The target was a DUF2188 domain-containing protein from Micrococcales, and the binder was an antibody Fv.

Target sequence: MPNYNVYKRGDEWVGERDDATRVSVIASTQAEAYDATRGILARQGGGEISLHGRDGAIRDKNTIAPGNDPRNIKG

Starting design: VH: QVQLVQSGAEVKKPGSSVKVSCKASGYKTKSKNASWVRQAPGQGLEYLGYILIKPRVKNYNDKFKGRVTITADKSTSTAYMELSSLRSEDTAVYYCARTVKNSKNDYKLVWGQGTMVTVSS VL: DVVMTQSPLSLPVTLGQPASISCRSSQSLLSTLGFNELYWFQQRPGQSPRRLIYKASVRESGVPDRFSGSGSGTDFTLKISRVEAEDVGVYYCMQIQHEPLTFGQGTKLEIK

The site centred on a target loop carrying Arg54, Asp55 and Gly56 and the following strand residues Arg59 to Lys61, flanked by Tyr7 and a helix bearing Gln30. Numbering is sequential along each chain, and residues without a heavy-chain or light-chain label belong to the target. All structures and changes in binding were computed, and none was checked by experiment.

## Candidate 1

Heavy-chain P55G removed a proline lying against Tyr7 and Glu16, and light-chain Y39F altered a tyrosine hydrogen-bonded to Asp55 and Arg59. In a word, predicted binding was worse, and by a wide margin. No reliable complex emerged, so the lost hydroxyl and a more flexible loop both remained possible causes.

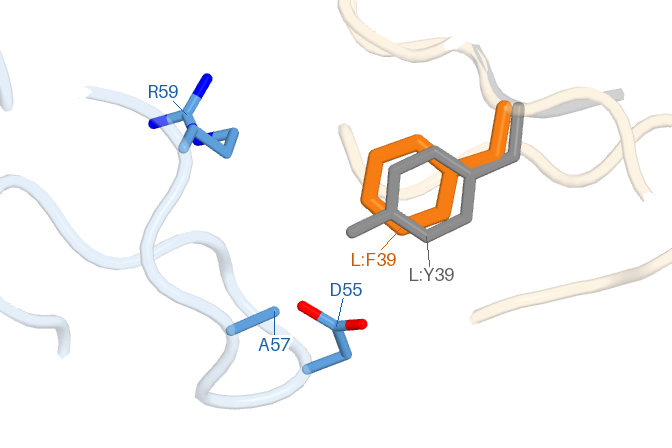
Light-chain Y39F, with the old side chain in gray, the new in orange, and target Asp55, Ala57 and Arg59 in blue. Only one of the repeated predictions is pictured each time, with dashes for its possible hydrogen bonds; the discussion ignores those that don't recur across predictions.

## Candidate 2

Heavy-chain L52E replaced a leucine touching Tyr7 and Gly56, and light-chain I96Y an isoleucine touching Asp55 and Arg59. The candidate was predicted to bind far less strongly than the incumbent. Its placement was uncertain, although a buried charge or an oversized ring could have been responsible.

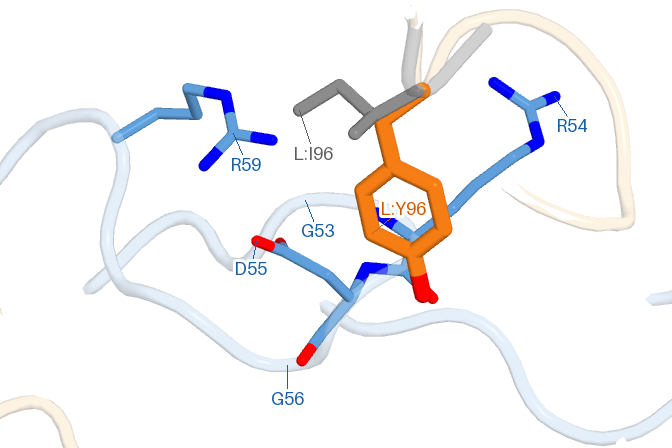
Light-chain I96Y, overlaid on the earlier pose, with target Gly53 to Gly56 and Arg59.

## Candidate 3

Heavy-chain P55F changed the proline beside Tyr7 and Glu16, and heavy-chain K101E a lysine with no lasting contact. The modelled hold on the target tightened, and both mutations were carried forward. The phenylalanine also reached Asn5, probably covering the strands more fully, while the glutamate grazed Lys61, whose charge it may have complemented.

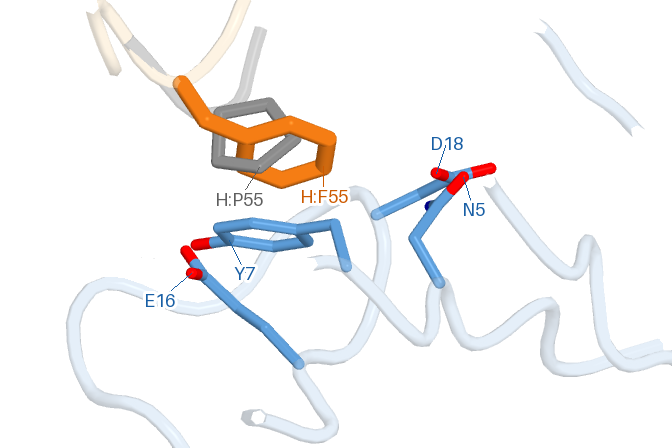
Heavy-chain P55F with target Asn5, Tyr7, Glu16 and Asp18.

## Candidate 4

Heavy-chain Y107F altered a tyrosine resting on Ile58, and light-chain S31D a serine that only brushed Gln30. Introduced into the incumbent, they improved predicted binding and were retained. The phenylalanine lay along Ile58 to Lys61, and the aspartate formed a hydrogen bond with Gln30 and a salt bridge with Arg59. Either broader packing or charge pairing could have supplied the gain.

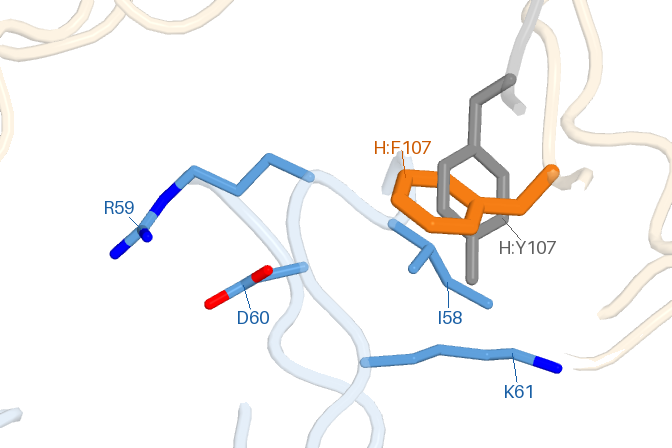
Heavy-chain Y107F with target Ile58 to Lys61.

## Candidate 5

Heavy-chain K32Y replaced a lysine that touched Asn5 and His52 and paired with Asp18, and heavy-chain L52M the leucine on Tyr7 and Gly56. Light-chain T32D changed a threonine bonded to the Ala31 backbone, and light-chain L101F a leucine against Arg54 and Asp55. Computed affinity appeared higher, and this candidate became the incumbent.

The tyrosine lay against His52 and Ile58, the methionine added His52, and the phenylalanine kept its predecessor's partners. The aspartate hydrogen-bonded to the Gln30 side chain and the backbone of Gln30 and Ala31, plausibly because a carboxylate suits the exposed amides at the start of a helix. The individual contributions were not separated.

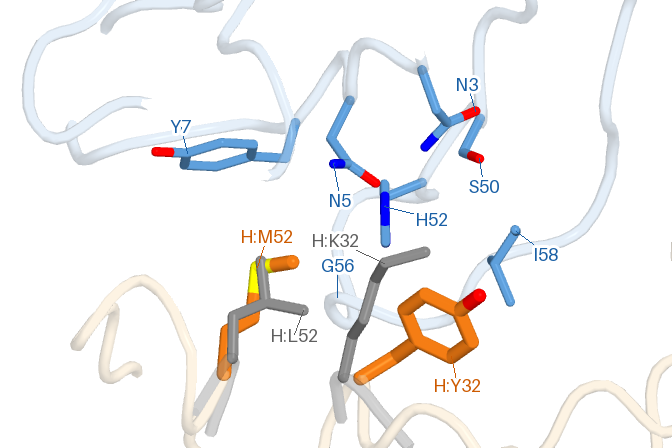
Heavy-chain K32Y and L52M with target residues including Asn5, Tyr7, His52, Gly56 and Ile58.

## Candidate 6

Heavy-chain E101K and light-chain E37D changed glutamates that formed salt bridges with Lys61 and Arg59, respectively. The one-word verdict on predicted binding was worse. The aspartate still paired with Arg59, whereas the lysine found no stable partner, suggesting that losing the Lys61 bridge contributed.

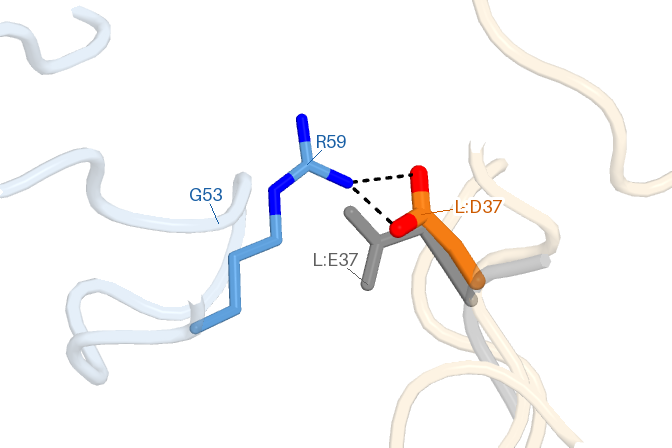
Light-chain E37D with target Gly53 and Arg59.

## Candidate 7

Light-chain F35W enlarged a ring contacting Leu51, Arg59 and Asp60, and light-chain I96K replaced the isoleucine against Asp55. This variant was expected to bind less strongly than the incumbent. The tryptophan kept the same partners and the lysine paired with Asp55, but light-chain Leu33 left Tyr34 and Leu51. Disturbed packing, or the cost of burying a charge, may have outweighed the new salt bridge.

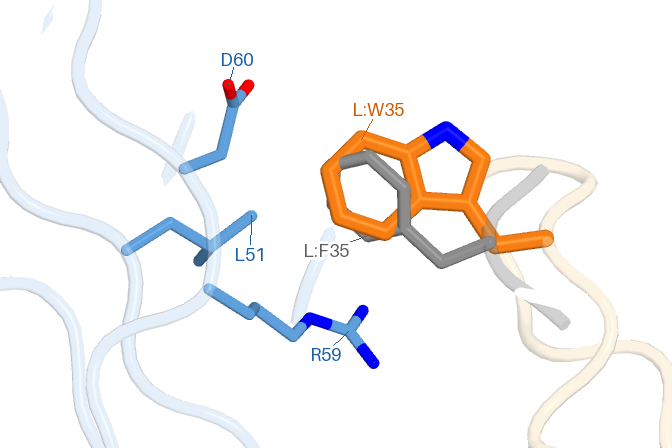
Light-chain F35W with target Leu51, Arg59 and Asp60.

## Candidate 8

Heavy-chain Y50F altered a tyrosine that covered Arg54 to Gly56 and bonded to the Arg54 backbone, while light-chain D32V replaced the aspartate bonded to Gln30 and Ala31. The modelled grip loosened greatly. The phenylalanine preserved the packing without the hydrogen bond, and the valine scarcely reached the helix. Neighbouring light-chain contacts with Gln30 and Tyr34 also vanished, consistent with a lost helix anchor.

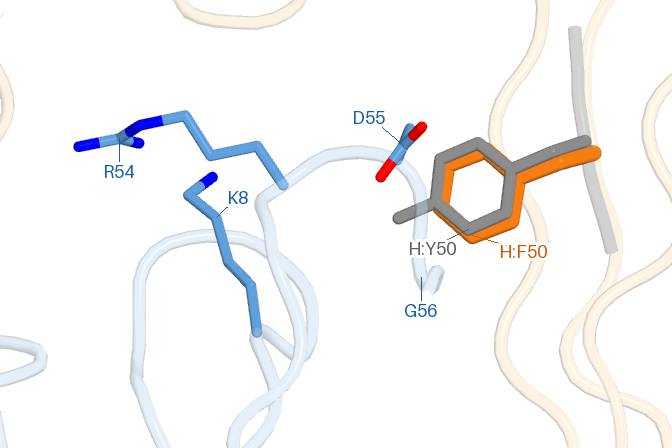
Heavy-chain Y50F with target Lys8 and Arg54 to Gly56.

## Candidate 9

Heavy-chain M52Q replaced the methionine against Tyr7, His52 and Gly56, and heavy-chain N105W an asparagine bonded to the Lys61 backbone. Their introduction weakened predicted binding. The glutamine traded its packing for a hydrogen bond to the Gly56 backbone, and the tryptophan touched Lys61 without bonding. The aromatic Tyr7 and His52 probably preferred a nonpolar neighbour.

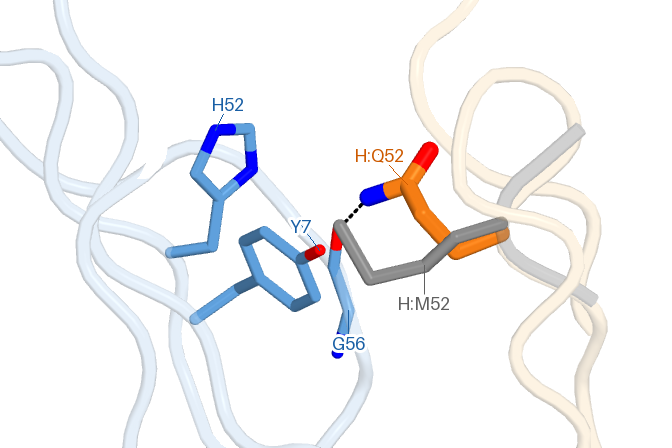
Heavy-chain M52Q with target Tyr7, His52 and Gly56.

## Candidate 10

Heavy-chain Y32H changed the ring on His52 and Ile58, and heavy-chain Y50F again removed the hydroxyl bonded to the Arg54 backbone. Computed affinity seemed about the same, and the incumbent stayed. Both new rings kept their packing partners. The hydroxyl therefore looked dispensable, which pointed to light-chain D32V as the main liability in candidate 8.

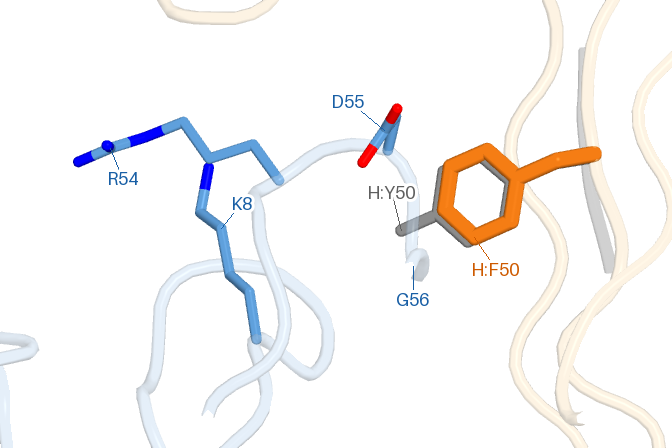
Heavy-chain Y50F beside target Lys8, Arg54, Asp55 and Gly56.

## Candidate 11

Heavy-chain V57D replaced a valine against Tyr7 and Arg9, and light-chain Q97W a glutamine hydrogen-bonded to Arg54. Put briefly, the prediction was far worse. The aspartate kept Arg9 but lost Tyr7, while the tryptophan met Trp13 and Arg54 and bonded to the latter through its own backbone. Light-chain Asp31 also lost its bridge to Arg59. Charge beside Tyr7 or bulk beside Arg54 may have shifted the interface.

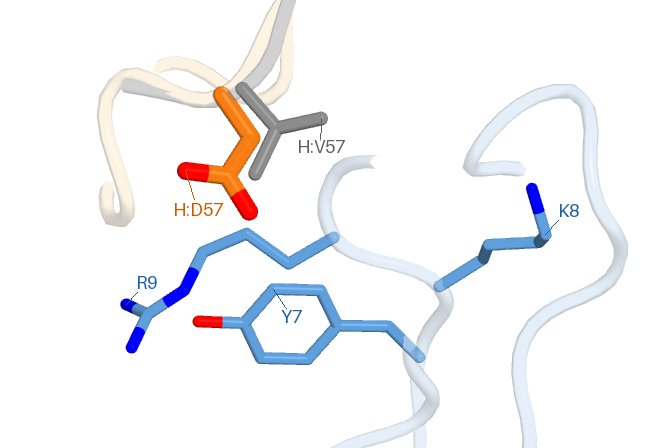
Heavy-chain V57D with target Tyr7, Lys8 and Arg9.

## Candidate 12

Heavy-chain V57Q changed the same valine on Tyr7 and Arg9, and light-chain F101D the ring against Arg54 and Asp55. The candidate was modelled as binding much less strongly than the incumbent. The glutamine retained the valine's partners, but the aspartate lost the ring's packing and sat near Asp55, making repulsion a likely contributor.

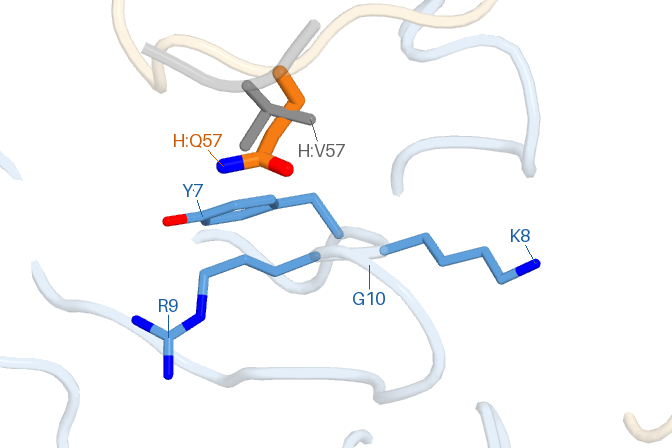
Heavy-chain V57Q with target Tyr7 to Gly10.

## Candidate 13

Heavy-chain K54R replaced a lysine held to Asp18 by a salt bridge and a backbone hydrogen bond, and light-chain I96R the isoleucine on Asp55. The predicted hold slackened sharply. The heavy-chain arginine made no persistent contact, and the light-chain arginine paired with Asp55 but approached the positive Arg59. With the earlier tyrosine and lysine variants, this suggested little room for long or bulky residues at light-chain position 96, although none was tested alone.

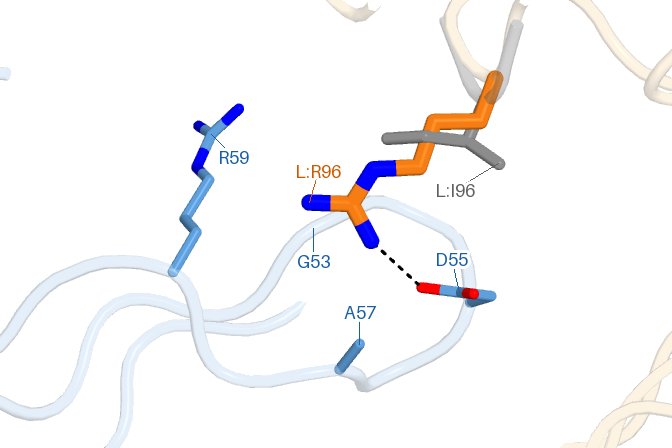
Light-chain I96R with target Gly53, Asp55, Ala57 and Arg59.

## Candidate 14

Heavy-chain F107Y restored a hydroxyl to the ring lying along Ile58 to Asp60, and light-chain A56G changed an alanine with no regular target contact. Placed in the incumbent, they reduced computed binding. The tyrosine bonded to Lys61 but left Arg59 and Asp60, and heavy-chain salt bridges to Lys61 and Glu48 disappeared. The hydroxyl may have repositioned the ring, though the glycine, still out of contact, could have acted indirectly.

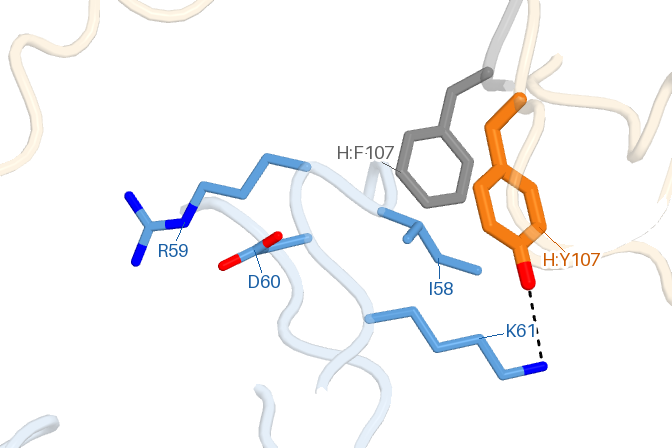
Heavy-chain F107Y with target Ile58 to Lys61.

## Candidate 15

Heavy-chain N33I replaced an asparagine that bonded to the Asp55 backbone and touched Gly56 and Ala57, and light-chain D32H the aspartate bonded to Gln30 and Ala31. Predicted affinity appeared far lower than the incumbent's. The isoleucine kept only the packing, and the histidine rested on Thr29 instead. Lost hydrogen bonds at the loop and the helix offered a plausible explanation.

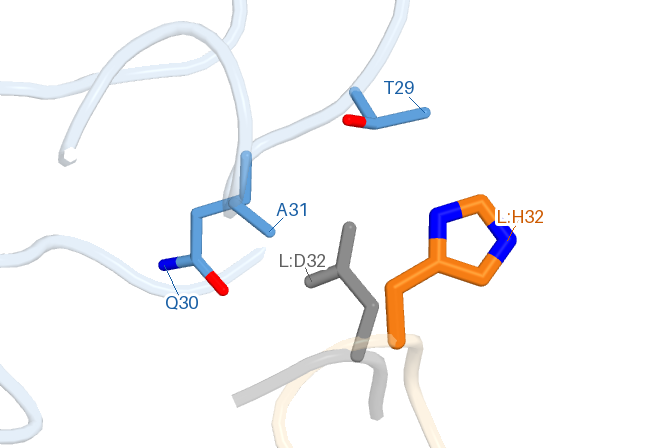
Light-chain D32H with target Thr29, Gln30 and Ala31.

## The resulting design

Candidate 5 was the best overall and was predicted to bind far better than the starting design. It carried heavy-chain K32Y, L52M, P55F, K101E and Y107F, with light-chain S31D, T32D and L101F.

Final design: VH: QVQLVQSGAEVKKPGSSVKVSCKASGYKTKSYNASWVRQAPGQGLEYLGYIMIKFRVKNYNDKFKGRVTITADKSTSTAYMELSSLRSEDTAVYYCARTVENSKNDFKLVWGQGTMVTVSS VL: DVVMTQSPLSLPVTLGQPASISCRSSQSLLDDLGFNELYWFQQRPGQSPRRLIYKASVRESGVPDRFSGSGSGTDFTLKISRVEAEDVGVYYCMQIQHEPFTFGQGTKLEIK

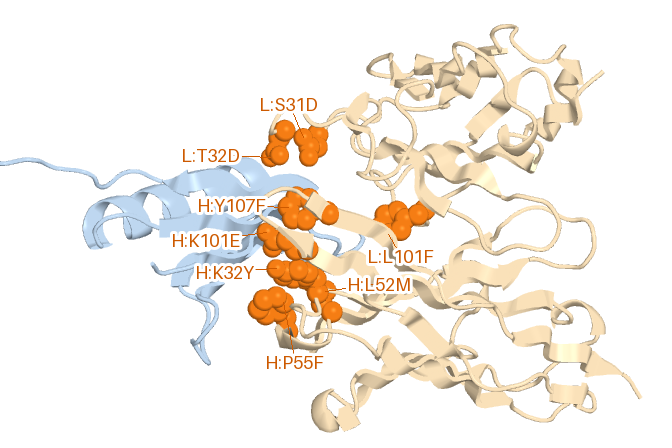
The final complex, with the target in pale blue, the binder in pale orange, and side chains that differ from the start as orange spheres.

Because mutations always came in groups, the preferences of single positions remained inferences. The predictions favored nonpolar side chains around Tyr7, supplied by heavy-chain Met52, Phe55 and Val57. They also favored rings along the central loop and the following strand: phenylalanine at heavy-chain 107 and light-chain 101, and aromatics at heavy-chain 32 and 50, where hydroxyls seemed optional.

Among polar contacts, they favored light-chain Asp32 at the start of the helix, acids at light-chain 31 and 37 for Arg59, and heavy-chain Glu101 for Lys61. Heavy-chain Lys54 against Asp18 appeared worth keeping, as did the hydrogen bonds to Asp55 from heavy-chain Asn33 and light-chain Tyr39. Designs fared worse when they included polar replacements beside Tyr7, an acid at light-chain 101, or larger residues in place of light-chain Ile96, even those that gained a salt bridge.